Engineer: The target is citrate lyase holo-[acyl-carrier protein] synthase from a Candidatus Gerdarchaeota archaeon.

Target sequence: MPTNNSAIRKQLLKAREILWQEKLELSKKSNKVIASLQLNVPGWPKTTQRIERVKDTVITSFYNFLVQKGIESTYTFFSNNVFGTVPFFLFDSPADKIKQLAIEFEENYPIGRFIDIDILNKKQEFVEREKKRQCFFCGRLAIDCMREKRHSIEDLRRYFDEKLSDFLAAQPFNSMSFHLLE

Starting binder: MITREKLEKAYEELKEALKTNPEAVGMVVYIINKIADDPEFADELEKFKELLREALERHPQYEKNSRGALA

The predicted pose of the binder on its target:
């Protein structure tokens, strides 16, 4: 049996710790509510050119959503060896309001079921989701699907990649001859 | 990989898109934020900032969320 899974798990845990420390430092320095946006990527690798192209669009869409809602924000990027581009949006608005808006965005966006927007309040506490996350493949609770191993990682990744490709094909800027990360 | 050629193409496409789609402002902001700390693209950064300033004259609803990009 190859030991790749152990090495991958160690890389994943280290990358998550680095992101947490970056988020914590930004939260303390800025004294603002922070939303971090990630894609729930099954399997490995956690970032690819396709995934980064999708992030380009999703980040821009979330920015435009916030403008439409009249919510002032700024954002910055952190680069992570495992997860790629990680955007942090900063707000003066109350954390509960931002969480409600994040859920609204996720529920109404074409690939929102793959998007996870976590909110860190000014006390460096995560705002909990009232409804538990659903599996994007079958609709059951995500934690139950993972615990029971109801779907192979290969099937989940294939489905994920297919839906991201469909999403990109439908985008209004699809005819642009340039993508920053390609 | 971000290149000068890709940024030039993005500039022209976004300048055109802004004529009919104010949501293209979000992509201009995105590009500014993406290259903000790369000294190789300092000239391109200033071009995109100017494009943003022009777009904000037509679409003032984006002003508050663009302040960080123009800093």
């Amino acid at each position: 049996m190859p030991t790749n899974n152990s090495a991958i798990r160690k890389q994943l845990l280290k990358a998550r710790e680095i992101l947490w420390q970056e988020k914590l430092e930004l939260s303390k320095k800025s004294n603002k509510v922070i939303a971090s946006l990630q894609l729930n990527v099954p399997g490995w690798p956690k970032t690819t050119q396709r995934i980064e192209r999708v992030k380009d669009t999703v980040i821009t869409s979330f920015y435009n959503f916030l403008v439409q809602k009249g919510i002032e924000s700024t954002y910055t990027f952190f680069s992570n060896n495992v997860f790629g581009t990680v955007p942090f949006f900063l707000f003066d608005s109350p954390a509960d309001k931002i969480k409600q808006l994040a859920i609204e965005f996720e529920e109404n966006y074409p690939i929102g079921r793959f998007i996870d927007i976590d909110i860190l309040n000014k006390k460096q506490e995560f705002v909990e989701r009232e409804k538990k996350r659903q599996c994007f493949f079958c609709g059951r609770l995500a934690i139950d699907c993972m615990r029971e191993k109801r779907h192979s990682i290969e099937d989940l990744r294939r489905y994920f990649d297919e839906k991201l490709s469909d999403f990109l094909a439908a985008q209004p800027f699809n005819s642009m001859s340039f993508h920053l990360l390609e | 990989m971000i290149t000068r050629e890709k940024l030039e193409k993005a500039y022209e496409e976004l300048k055109e898109a802004l004529k009919t789609n104010p949501e293209a402002v979000g992509m201009v902001v995105y590009i500014i934020n993406k290259i903000a700390d790369d000294p190789e693209f300092a000239d391109e950064l200033e071009k995109f900032k100017e494009l943003l300033r022009e777009a904000l004259e037509r679409h003032p609803q984006y002003e508050k969320n663009s302040r960080g990009a123009l800093a």

Analyst: All structures and binding outcomes here are computed predictions, not measurements.

Engineer: Characterise the effect of mutating binder methionine 1 to glutamine and tyrosine 62 to aspartate.

Analyst: Predicted binding suffers. Position 1 loses its backbone hydrogen bond to target Glu182. In binder helix 4, Tyr62 lies against target Tyr63 and Val67, whereas aspartate reaches only Val67. Losing the aromatic ring may matter, though either mutation could be responsible.

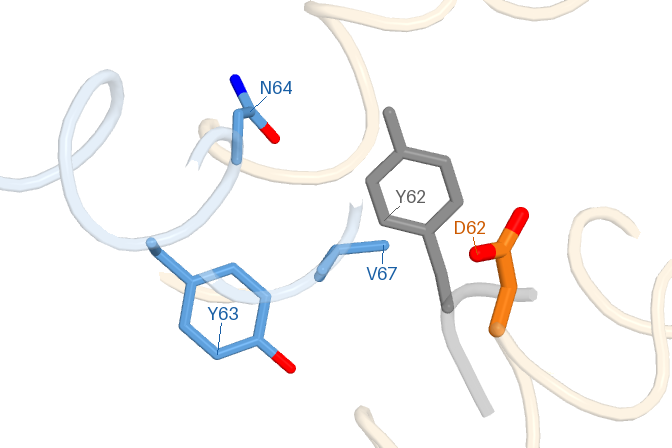
Binder tyrosine 62 to aspartate near target Tyr63, Asn64 and Val67, with the old side chain gray, the new one orange and target residues blue. Dashes in these pictures mark polar contacts in a single prediction; the description keeps to bonds found in a majority of the models.

Engineer: I'm deciding whether to order the candidate with glutamate 13 to aspartate and tyrosine 30 to lysine. Does it bind better or worse than the running best?

Analyst: Far worse, by prediction, with no reliable placement on the target. Binder Glu13 hydrogen-bonds to target Ser177, which shorter aspartate may not reach. Tyr30, in helix 2, hydrogen-bonds to target Asp56 and covers Ile59 and Phe77, greasy neighbours that probably suit lysine poorly.

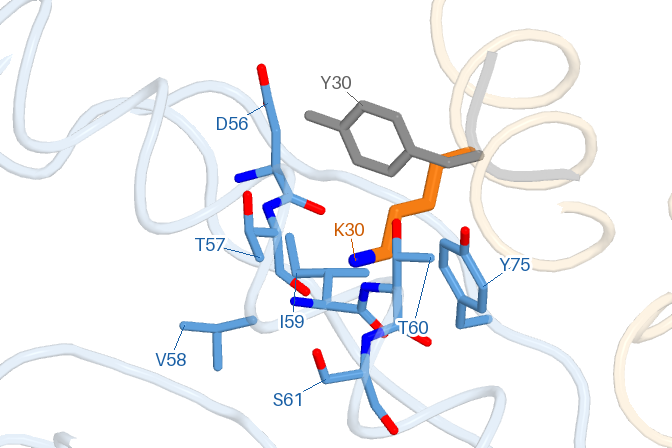
Tyrosine 30 to lysine, overlaid on the earlier pose, near target Asp56, Ile59 and Thr60.

Engineer: Is methionine 1 to phenylalanine with serine 66 to proline an upgrade?

Analyst: No, a large predicted downgrade. Phe1 keeps the backbone bond to target Glu182 and adds one to Leu181. But Pro66 loses serine's hydrogen bond to target Tyr63, and binder Arg67 loses its salt bridge with target Glu72. Proline plausibly distorts helix 4.

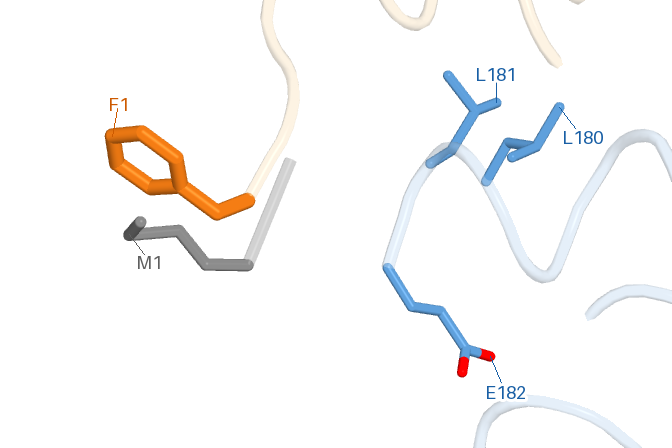
Methionine 1 to phenylalanine beside target Leu180, Leu181 and Glu182.

Engineer: What does isoleucine 31 to methionine with lysine 64 to tyrosine do to binding?

Analyst: Modelled binding suffers badly, and the docking becomes uncertain. Binder Ile31 only grazes target Leu180, while Lys64 rests against target Glu72. Removing a positive charge beside that acid could be costly, but the mutations aren't tested separately.

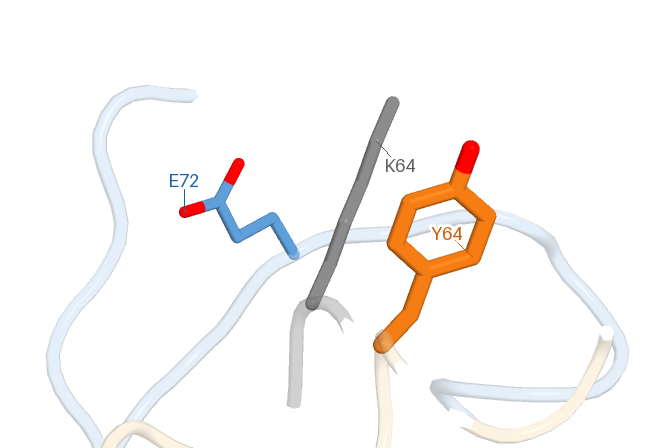
Lysine 64 to tyrosine, overlaid on the earlier pose, beside target Glu72.

Engineer: Would lysine 6 to arginine with lysine 34 to isoleucine bind better or worse than the running best?

Analyst: Much worse; the prediction finds no dependable binding position. Binder Lys6 merely brushes the target's tail. Lys34 contacts target Phe77 and Leu180 and hydrogen-bonds to Thr85. Isoleucine's side chain cannot make that bond, so I suspect it more.

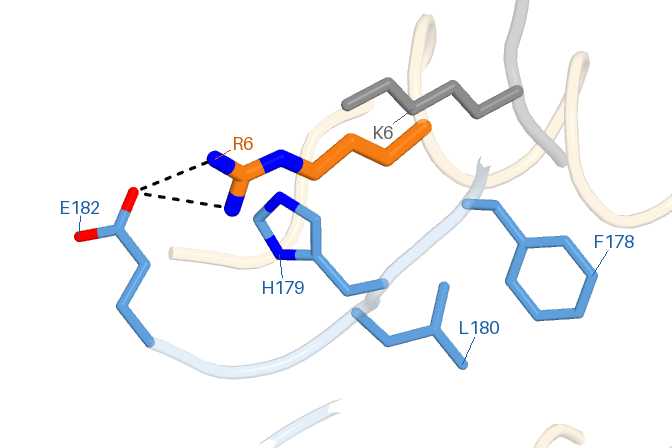
Lysine 6 to arginine near target Phe178, His179, Leu180 and Glu182.

Engineer: Is methionine 1 to glycine with glycine 26 to alanine an upgrade?

Analyst: Yes, a predicted upgrade, and both carry forward. Gly1 gives up the backbone bond to target Glu182. In helix 2, Gly26 hardly reaches the target, while alanine nestles against target Thr60 and Tyr63. Its methyl probably fills a gap and steadies the helix. Binder Tyr62 also gains a hydrogen bond to target Asn64.

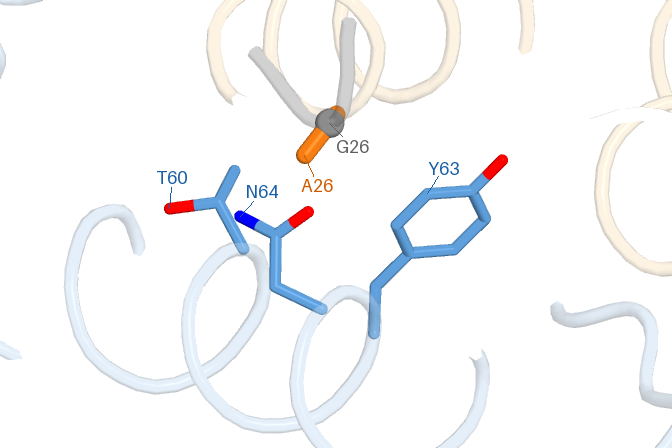
Glycine 26 to alanine beside target Thr60, Tyr63 and Asn64.

Engineer: Characterise the effect of methionine 27 to valine with serine 66 to alanine.

Analyst: Computed binding improves, making this the running best. Binder Met27 spans target Thr60, Ser177 and Phe178; valine retains only Phe178. Ala66 bonds to target Tyr63 through its backbone, as binder Asn65 now does too. Serine's hydroxyl thus looks dispensable, and alanine may favor the helical shape that proline would disrupt.

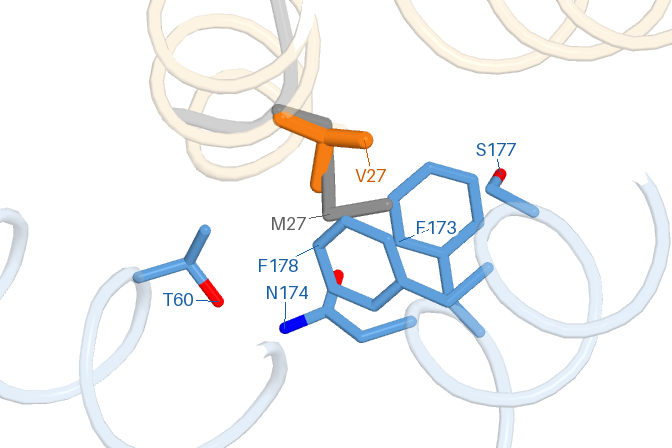
Methionine 27 to valine near target Thr60, Ser177 and Phe178.

Engineer: I'm considering ordering leucine 14 to phenylalanine with glutamine 61 to methionine. Better or worse?

Analyst: Worse; expected binding drops. In helix 1, Leu14 skims target Ser177, while phenylalanine presses against both it and Phe173. Position 61 stays in marginal contact with target Val67. The contacts don't explain the drop.

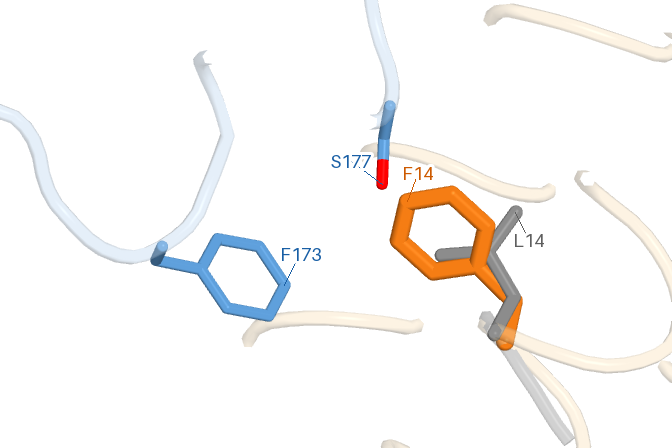
Leucine 14 to phenylalanine beside target Phe173 and Ser177.

Engineer: Is leucine 7 to valine with glutamate 23 to aspartate an upgrade?

Analyst: No, a predicted downgrade. Neither residue at position 7 holds a steady contact with the target. Binder Glu23 leans on target Asn64 and bonds to it through the backbone, whereas aspartate scarcely meets it. The longer side chain may help seat helix 2.

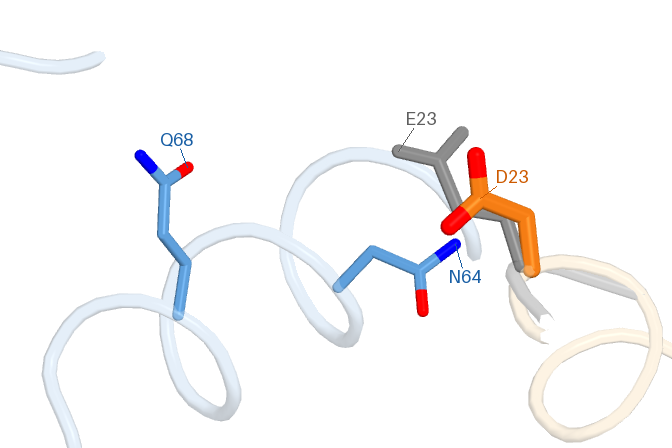
Glutamate 23 to aspartate near target Asn64 and Gln68.

Engineer: How do valine 27 to asparagine and asparagine 33 to glycine together affect binding?

Analyst: Predicted binding is about unaltered, so the running best stays. Binder Val27's contact with target Phe178 and Asn33's with target Phe77 both become faint. Neither side chain appears essential in this design.

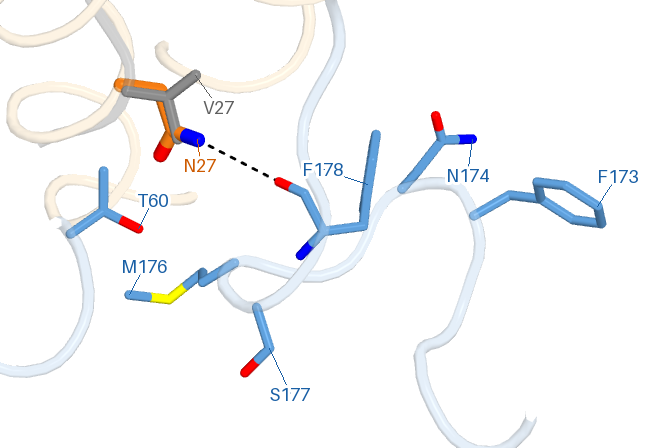
Valine 27 to asparagine near target Thr60 and Phe178.

Engineer: Should I expect better or worse binding from lysine 6 to proline with valine 29 to alanine?

Analyst: Far worse in the prediction, and the binder shifts. Its Lys6 now contacts target Leu180 and hydrogen-bonds to Glu182's backbone; proline only skims them and may disturb helix 1. Ala29 loses valine's contact with target Tyr63, probably being too small, and binder Ala26 slips off target Thr60 and Tyr63.

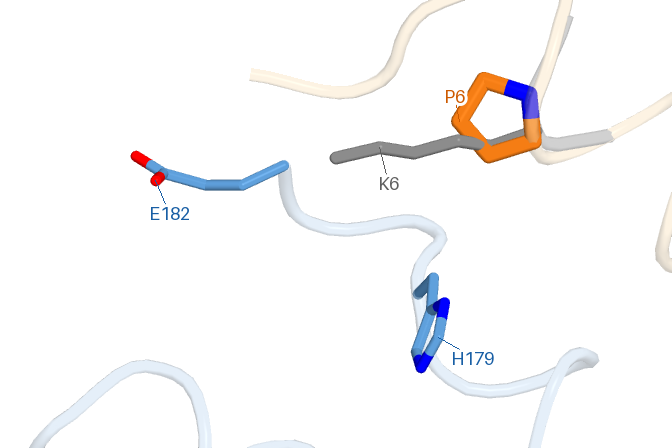
Lysine 6 to proline near target His179 and Glu182, with the old binder overlaid on the new pose.

Engineer: Is asparagine 33 to aspartate with asparagine 65 to serine an upgrade?

Analyst: No, a steep predicted downgrade, without a trustworthy pose. Binder Asn65 fits against target Tyr63, Val67 and Glu72 and hydrogen-bonds to Ile71's backbone, a span serine is probably too short for. Asp33 would also put a charge beside target Phe77's ring.

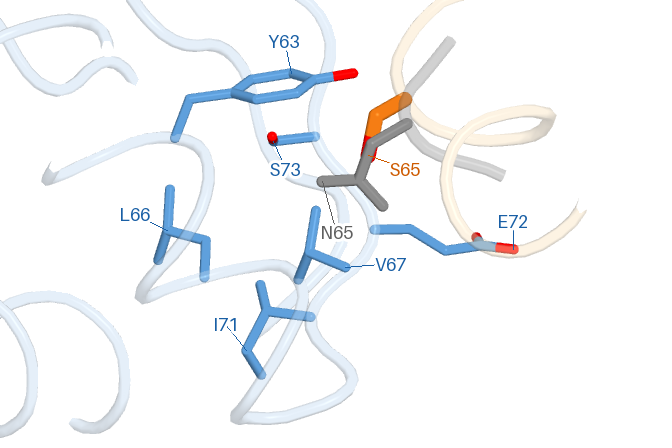
Asparagine 65 to serine among target Tyr63, Val67, Ile71 and Glu72.

Engineer: Characterise the effect of tyrosine 30 to leucine with leucine 56 to valine.

Analyst: Modelled binding improves, and both join the running best. Binder position 56 has no steady target contact either way. Leu30 gives up tyrosine's hydrogen bond to target Asp56 and its contacts with Ile59 and Phe178, but keeps Thr60 and Phe77 and gains a backbone bond to Tyr75. Binder Asn33 now bonds to target Tyr75's backbone, and Lys34 forms a salt bridge with target Asp56. A smaller hydrophobic residue may let helix 2 settle closer.

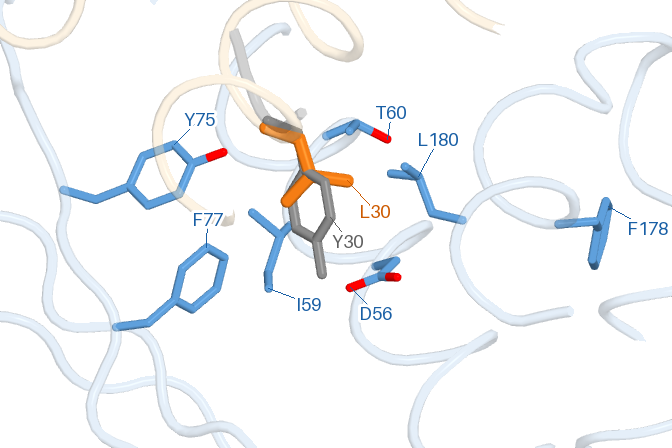
Tyrosine 30 to leucine among target Asp56, Thr60, Tyr75 and Phe77.

Engineer: If I order alanine 26 to glycine with asparagine 33 to aspartate, does it bind better or worse?

Analyst: Predicted binding drops sharply, with no convincing arrangement. Glycine removes the methyl lying against target Thr60 and Tyr63. Aspartate lacks the amide hydrogens asparagine can offer target Tyr75's backbone. Both Asp33 candidates fare badly while glycine there is tolerated earlier, suggesting trouble with the charge, though each carries another mutation.

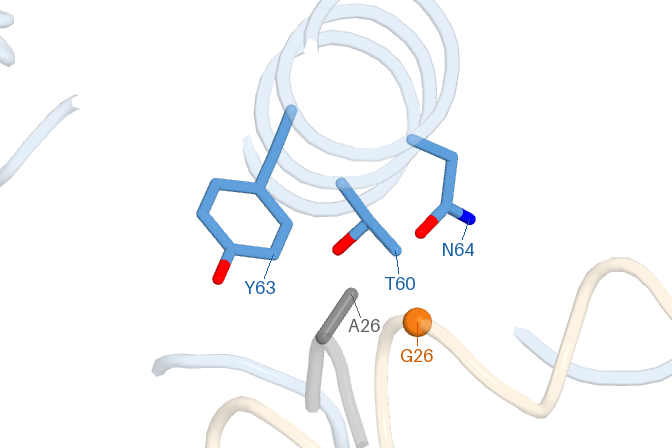
Alanine 26 to glycine, overlaid with target Thr60, Tyr63 and Asn64.

Engineer: Is lysine 34 to glutamate with arginine 67 to histidine an upgrade?

Analyst: No, a major predicted downgrade, and its placement is unresolved. Binder Lys34 pairs with target Asp56, and binder Arg67 with target Glu72. Glutamate would likely repel its partner, while shorter, mostly neutral histidine is a poor substitute for arginine.

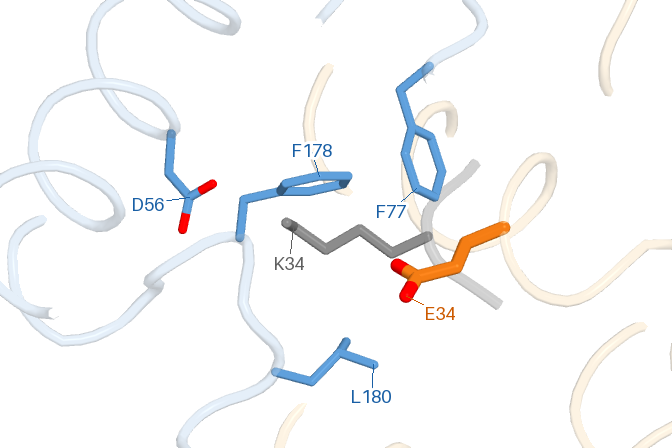
Lysine 34 to glutamate near target Asp56 and Phe77.

Engineer: Which design is best overall?

Analyst: The one carrying Gly1, Ala26, Val27, Leu30, Val56 and Ala66. It is predicted to bind far better than the start, with a confidently modelled interface.

Final binder: GITREKLEKAYEELKEALKTNPEAVAVVVLIINKIADDPEFADELEKFKELLREAVERHPQYEKNARGALA

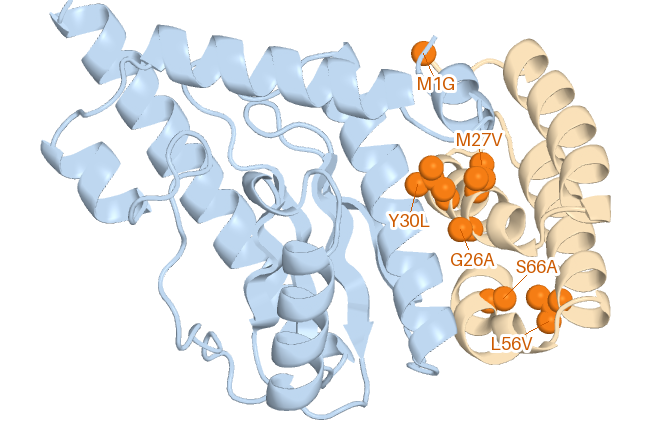
The final complex, with the target pale blue, the binder pale orange and side chains that differ from the start as orange spheres.

Engineer: What does this target want from a binder?

Analyst: The predictions favor compact hydrophobic side chains on binder helix 2: Ala26, Val29 and Leu30, against the target surface formed by Thr60, Tyr63, Tyr75 and Phe77. Beside them, they favor a neutral residue at 33 and Glu23 against target Asn64.

On helix 4, they favor aromatic Tyr62 over target Tyr63 and Val67, Asn65's hydrogen-bonding amide, and alanine at 66. Positive residues suit the target's acids, with binder Lys34 at Asp56, and binder Lys64 and Arg67 at Glu72.

They disfavor helical prolines, charge at 30 or 33, losing those positive residues, and shrinking 26, 29 or 65. Since every candidate pairs mutations, each single-position preference remains an inference.